Interviewer: A lysine sits on a strand in the middle of this site, with helices to either side. What protein is it in?

Designer: The target is a cyanobacterial response regulator, possibly just one domain of it, and the binder is a helical miniprotein of 89 residues. Every structure and binding effect here is computed, and none is measured.

Interviewer: The target's sequence is: MDAALEENQKFDILIVDDVRDNIRLLSDLLVKQGYNVRKATTGGMALRAIEALAPDLILLDIKMADMNGYEICSSLKANPSTCAIPVIFLSAADELADKVKAFQVGGIDYIPKPFHLDEVLIKVKTQLTIYQLRQQLEECESQLQQALNQLRALGQ

The starting binder, our first reference, is: SPMRKMTMRQAFRLANRFDDESSQAADQFAIRLGDRGYLAAGPDAEPKPPSEDDLREALDEFIEETGPSEAVEAALREYLGDIIDYMFR

The two are predicted to dock like this:
Amino acid sequence: MDAALEENQKFDILIVDDVRDNIRLLSDLLVKQGYNVRKATTGGMALRAIEALAPDLILLDIKMADMNGYEICSSLKANPSTCAIPVIFLSAADELADKVKAFQVGGIDYIPKPFHLDEVLIKVKTQLTIYQLRQQLEECESQLQQALNQLRALGQ
Amino acid sequence: SPMRKMTMRQAFRLANRFDDESSQAADQFAIRLGDRGYLAAGPDAEPKPPSEDDLREALDEFIEETGPSEAVEAALREYLGDIIDYMFR
């Protein structure tokens, strides 16, 4: 197996879009790269999927029939259990106002429709790398704090 | 021989080999199994061990409730077979 494919197999990506052709295009692309992919066609389905297993990255459509993607992202960022999950918005309109709004609600990036497949791959890989590095840094900081607390206990 | 536990992550990974509609149905079935305690939330969790009959019953109930197409139902039964092979064989 390709070393890049093996590296990607540790990541779980959730795609949220109410258009099945978009789901198929993105899923085929990401699965071919070795990513684990879950798919949701509604906001409600997405929330249940996130509760069942927190993904490492969410591709989130802004405009869906049942729910507003911005509201979903805002609620994820308000919850300590999910606030660290990177969210990349999928936008039907490549307008500056939509881009600004995506970042204001806590999205880390956005991808305009129609999708350019190289852009999708680069943005997904970049954000997963950043997310993984942040988690490693937090683990290192936690270990250091534990060591300091143990030294304080011994000093008493 | 003791049952090999399966995590939620492992169950979702098994679903990736199906087309999008069947994969979504398999993910929803896996969530059902997790709700019953049959799948581990993580590698350190202790699930409630199911029998093969427990898993078959869960799938039969899921199919009755969701009414999938014949193609999706066939994929779900194949998916159950994968879970049983992992857990018991």

Quick check on Arg9Lys with Asp27Gln: gain, loss or wash?

Designer: A large predicted loss. Binder Arg9, in the first helix, rests against target Leu53, and Asp27, in the second, against target Arg38. Removing a negative charge beside that arginine may be costly, but the mutant has no reliable placement to inspect.

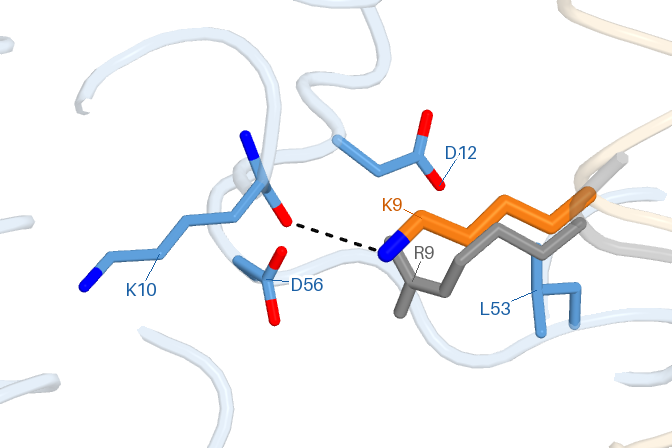
Arg9Lys near target Lys10, Asp12 and Leu53, with the old side chain gray, the new one orange and target residues blue. Throughout, dashed lines are the polar contacts of just the one model drawn; the description keeps to bonds found in a majority of the models.

Interviewer: If the binder carried Asn16Gln and Gln24Glu, would it bind more strongly?

Designer: Yes, it is predicted to. Binder Gln16 keeps the hydrogen bond to target Val37's backbone and also reaches Asn36. Position 24 trades contact with target Lys39, that central lysine, for a salt bridge to Arg20, hydrogen bonds to Thr41 and contact with Ala40 and Met45. Either mutation could be responsible, and both enter the reference.

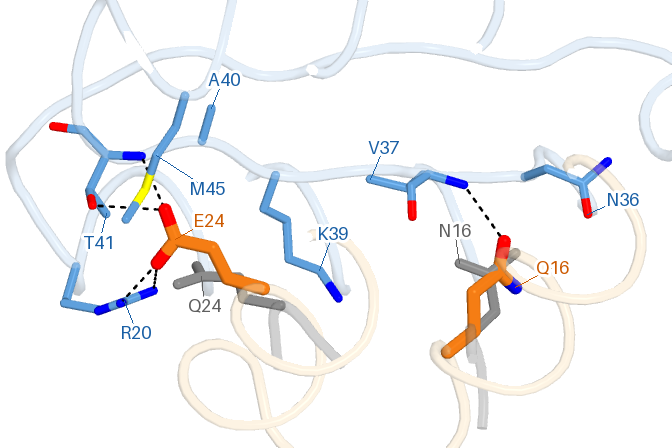
Gln24Glu and Asn16Gln with target Arg20, Asn36, Val37 and Thr41.

Interviewer: Is Arg9Lys with Glu21Gln likely to hurt the interaction?

Designer: Yes, it likely hurts. Binder Lys9 still meets target Leu53, and Gln21 still meets target Arg20, so the contacts don't explain it. Neutralizing Glu21 may weaken the attraction to that arginine.

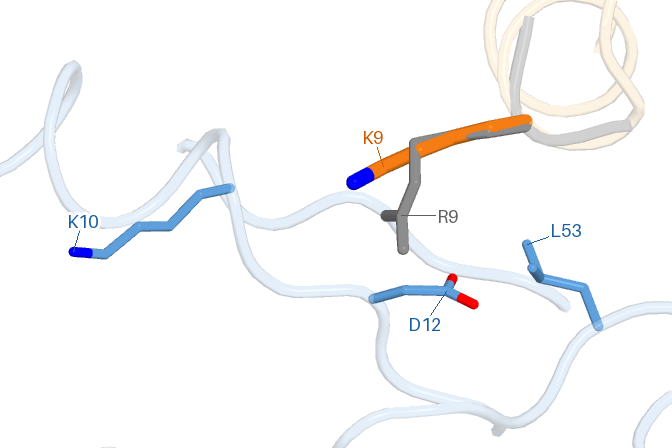
Arg9Lys beside target Lys10, Asp12 and Leu53.

Interviewer: Is Met6Leu with Pro50Ala an upgrade?

Designer: Yes, a predicted upgrade, and it becomes the reference. Both positions lie in binder loops and make no lasting target contact, before or after. Binder Phe12 gains contact with target Ala52 while Gln16 loses its bond to Val37, so any benefit is probably indirect.

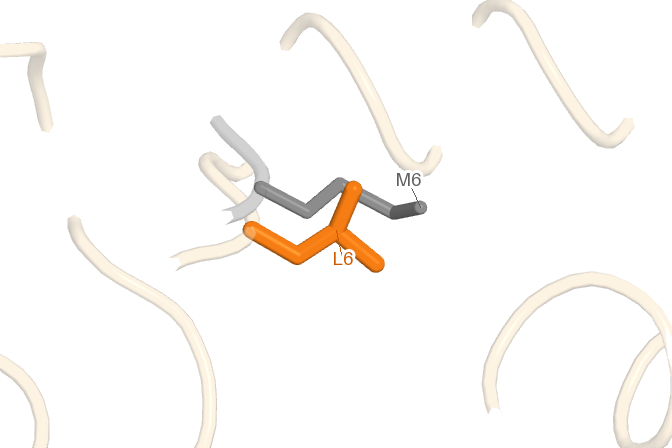
Met6Leu, with no target residue close enough to draw.

Interviewer: Following Gln16Thr and Asp27Gly, how does the binder compare with the reference?

Designer: It is predicted to bind far worse. Binder Gln16 hydrogen-bonds to target Asn36, whereas the shorter threonine only grazes Val37. Gly27 gives up the aspartate's light contact with target Arg38 and Lys39, and glycine may also loosen the helix.

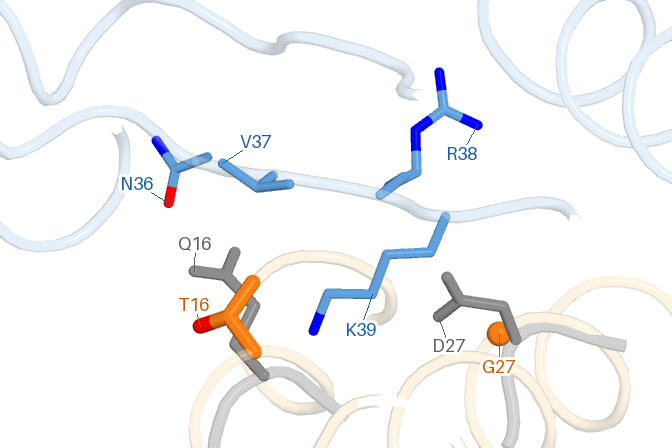
Gln16Thr and Asp27Gly opposite target Asn36, Val37, Arg38 and Lys39.

Interviewer: Assess whether Gln16Asn with Glu24Gln damages binding.

Designer: It does; predicted binding suffers badly. These reversions leave binder Asn16 just brushing the target, without the Asn36 hydrogen bond. Gln24 still bonds to target Thr41 and meets Met45, but a neutral amide cannot keep the Arg20 salt bridge.

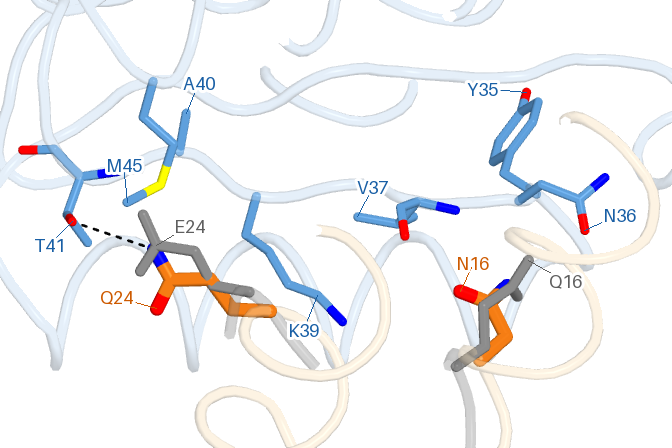
Glu24Gln and Gln16Asn with target Asn36, Val37, Thr41 and Met45.

Interviewer: Gln16Asn with Gly81Asp: gain, loss or wash?

Designer: A large computed loss. Binder Asn16 bonds to target Val37's backbone but loses Asn36, while position 81, in the fourth helix, stays off the interface. Glu24 is retained this time, which suggests glutamine's extra reach matters, though Asp81 could be disturbing the binder's fold.

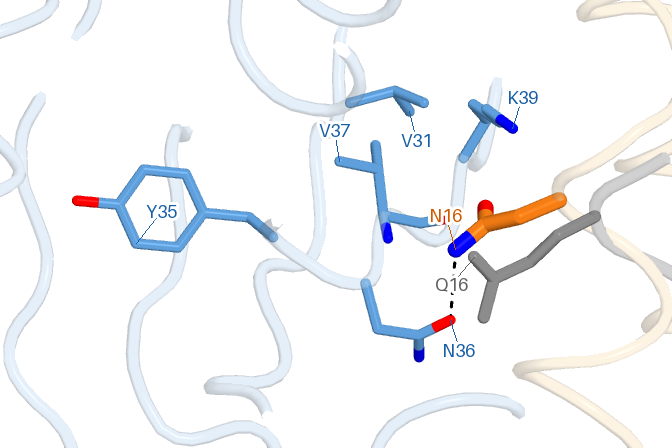
Gln16Asn beside target Tyr35, Asn36 and Val37.

Interviewer: Would Phe12Gly and Ile31Glu strengthen binding?

Designer: No, it is predicted to weaken sharply. Binder Phe12 lies against target Arg38, Ala52 and Leu53, and Ile31 against Arg48, Ala49 and Ala52. The mutant has no dependable binding position, plausibly because this largely nonpolar patch loses a ring and receives a charge.

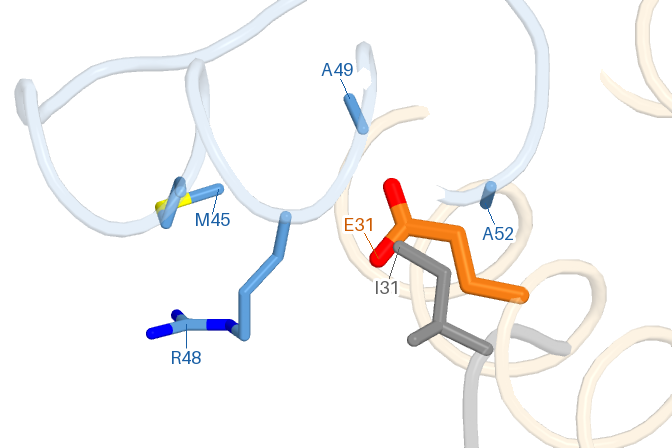
Ile31Glu near target Met45, Arg48, Ala49 and Ala52.

Interviewer: Are Asp20Leu and Ser23Ile likely to hurt?

Designer: Yes, they likely hurt a great deal. In the reference, binder Asp20 touches target Ile23, and Ser23 hydrogen-bonds to target Lys39. The mutant's placement is uncertain, but two greasy side chains would leave that lysine short of polar partners and might crowd it.

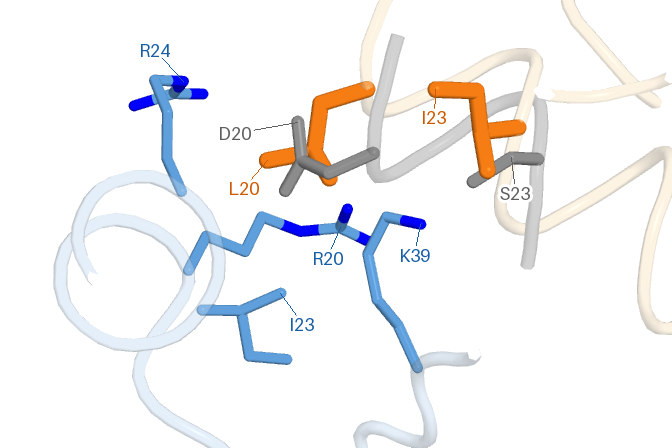
Asp20Leu and Ser23Ile near target Arg20, Ile23, Arg24 and Lys39.

Interviewer: Is Phe12Lys with Glu24Asn an upgrade?

Designer: No, a steep predicted downgrade, with no trustworthy complex. Binder Lys12 would put a positive charge where the ring meets target Arg38. Asn24 is uncharged and probably too short to reproduce glutamate's bonds to target Arg20 and Thr41.

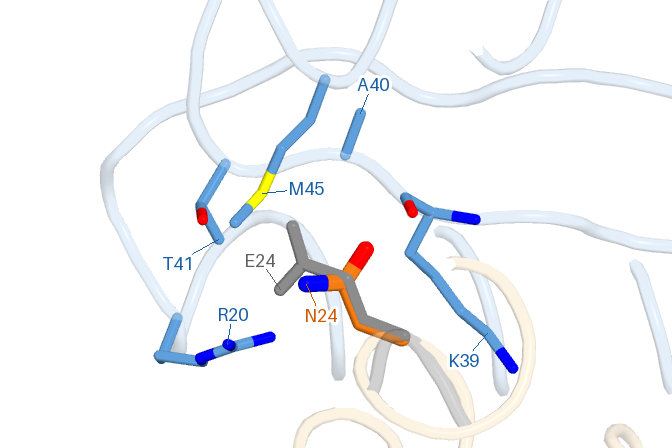
Glu24Asn laid onto the reference's pose, near target Arg20, Lys39 and Thr41.

Interviewer: After Ser23Ile and Glu24Leu, how does the binder compare?

Designer: Its computed binding is far worse, and it finds no convincing position. Neither side chain can make the reference's polar bonds to target Lys39, Arg20 or Thr41. Both are also branched, so shape may matter as much as polarity.

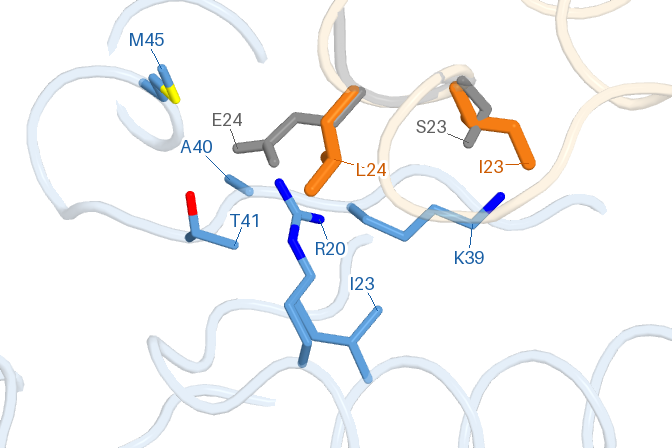
Glu24Leu and Ser23Ile laid onto the reference's pose, near target Arg20, Lys39 and Thr41.

Interviewer: Assess whether Asp20Trp with Glu24Asp damages binding.

Designer: It does, heavily, in the prediction, and the docking is unresolved. Tryptophan brings great bulk to the binder position beside target Ile23. Asp24 keeps glutamate's charge but is a carbon shorter, so it may not span target Arg20 and Thr41.

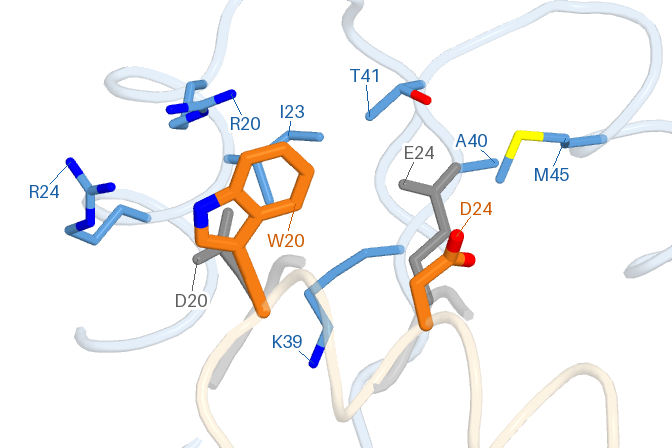
Asp20Trp and Glu24Asp near target Arg20, Ile23, Lys39 and Thr41.

Interviewer: Quick check on Arg13Phe with Glu24Ala: gain, loss or wash?

Designer: A large predicted loss, without a credible bound arrangement. Binder Arg13 skims target Gln9, Lys10 and Asn36, polar company for a phenyl ring. Ala24 removes most of the side chain that covers target Ala40, Thr41 and Met45.

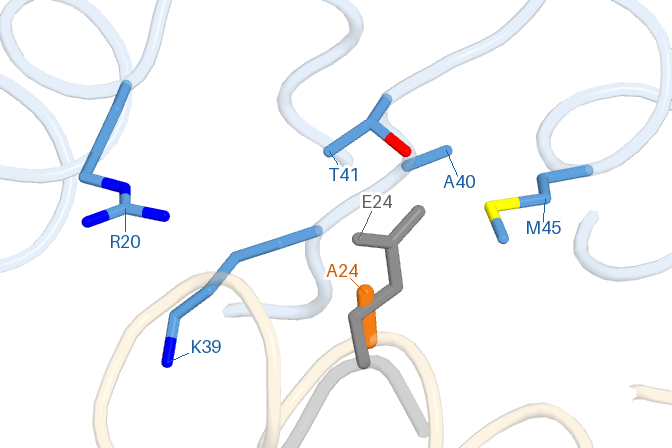
Glu24Ala near target Arg20, Ala40, Thr41 and Met45.

Interviewer: If the binder carried Ser23Ala and Glu24Met, would binding get stronger?

Designer: Yes, the prediction is stronger binding, and this becomes the reference. Binder Ala23 gives up serine's hydrogen bond and only brushes target Lys39. Met24 loses the salt bridge and hydrogen bonds but lies along target Lys39, Ala40 and Thr41, while binder Asp20 gains contact with the lysine. So those polar bonds appear replaceable. Methionine's long, flexible chain may fit this surface and alanine may steady the helix, but their contributions can't be separated.

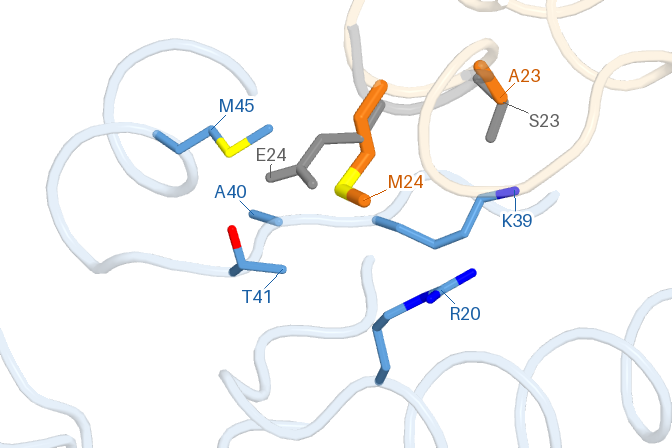
Glu24Met and Ser23Ala beside target Lys39, Ala40 and Thr41.

Interviewer: Are Asp20Tyr and Ile31Tyr likely to hurt?

Designer: Yes, severely, by prediction. Binder Tyr20 touches target Arg20, Ile23 and Lys39 but loses the salt bridge that Asp20 now makes with the lysine. Tyr31 extends isoleucine's contact with target Ala52 to Ala49 and adds hydrogen bonds to Arg38 and Arg48. However, binder Arg9 loses Leu53, Phe12 loses Ala52 and Gln16 loses its Asn36 bond, suggesting the rings push the first helix out of place.

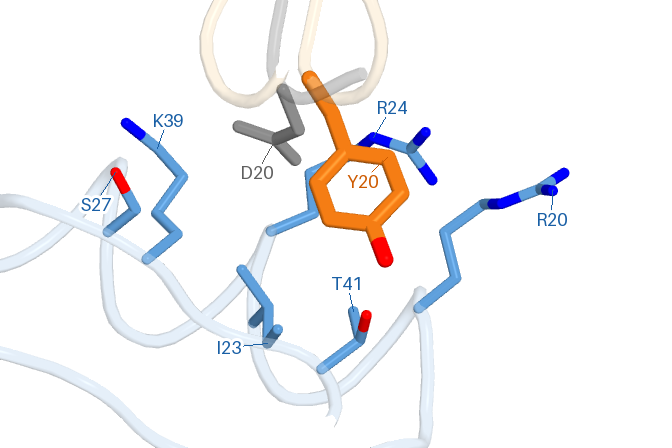
Asp20Tyr among target Arg20, Ile23, Arg24 and Lys39.

Interviewer: Is Gln16Arg with Asp27Glu an upgrade?

Designer: No, a major predicted downgrade. Binder Arg16 still hydrogen-bonds to target Asn36, but it loses the Val37 backbone bond and comes close to target Lys10, where like charges probably repel. Glu27 sits more firmly against target Arg38 than aspartate does, evidently without compensating.

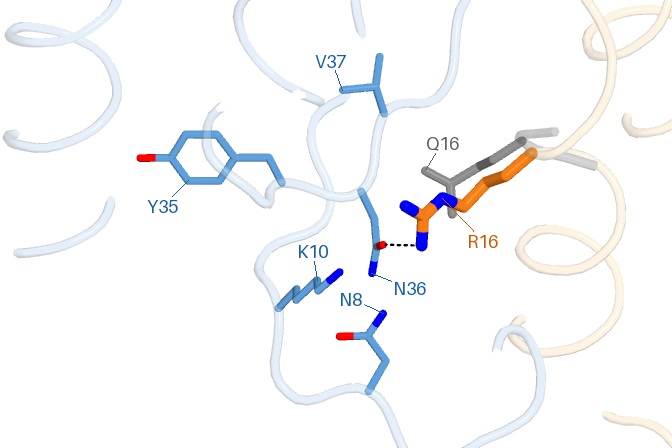
Gln16Arg near target Lys10, Asn36 and Val37.

Interviewer: Which design comes out best?

Designer: The one carrying Met6Leu, Asn16Gln, Ser23Ala, Gln24Met and Pro50Ala. It is predicted to bind far better than the start, with a confidently modelled interface.

Its sequence is: SPMRKLTMRQAFRLAQRFDDESAMAADQFAIRLGDRGYLAAGPDAEPKPASEDDLREALDEFIEETGPSEAVEAALREYLGDIIDYMFR

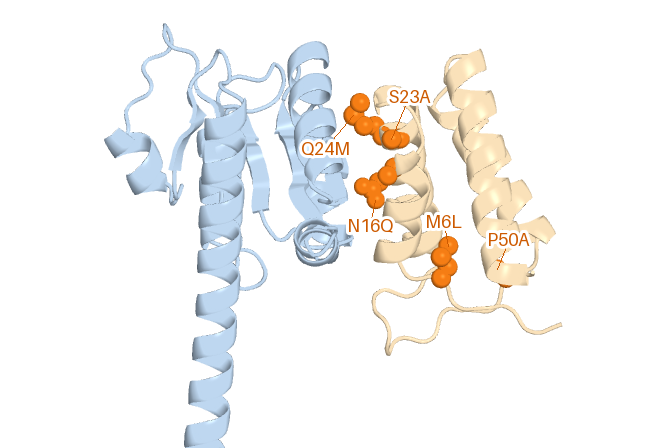
The final complex, target pale blue and binder pale orange, with side chains that differ from the start as orange spheres.

Interviewer: What does this target want from a binder?

Designer: Mutations come in pairs here, so preferences at single positions are inferences. In the binder's first helix, the predictions favor Arg9 against target Leu53, an aromatic Phe12 over Arg38, Ala52 and Leu53, and Arg13 by Gln9 and Asn36. Position 16 suits glutamine, neutral and long enough to bond with both Asn36 and the Val37 backbone.

In the second helix, they favor Asp20 paired with target Lys39, a small residue at 23, and a compact nonpolar Ile31 on Ala52. Position 24 suits a long, unbranched side chain over Ala40 and Thr41, either glutamate or, alongside Ala23, methionine. The acids at 21 and 27, near target arginines, seem worth keeping.

They disfavor bulky hydrophobic residues at 20 and 23, short or branched ones at 24, shortening or positive charge at 16, and stripping the nonpolar cover from the patch around target Ala52.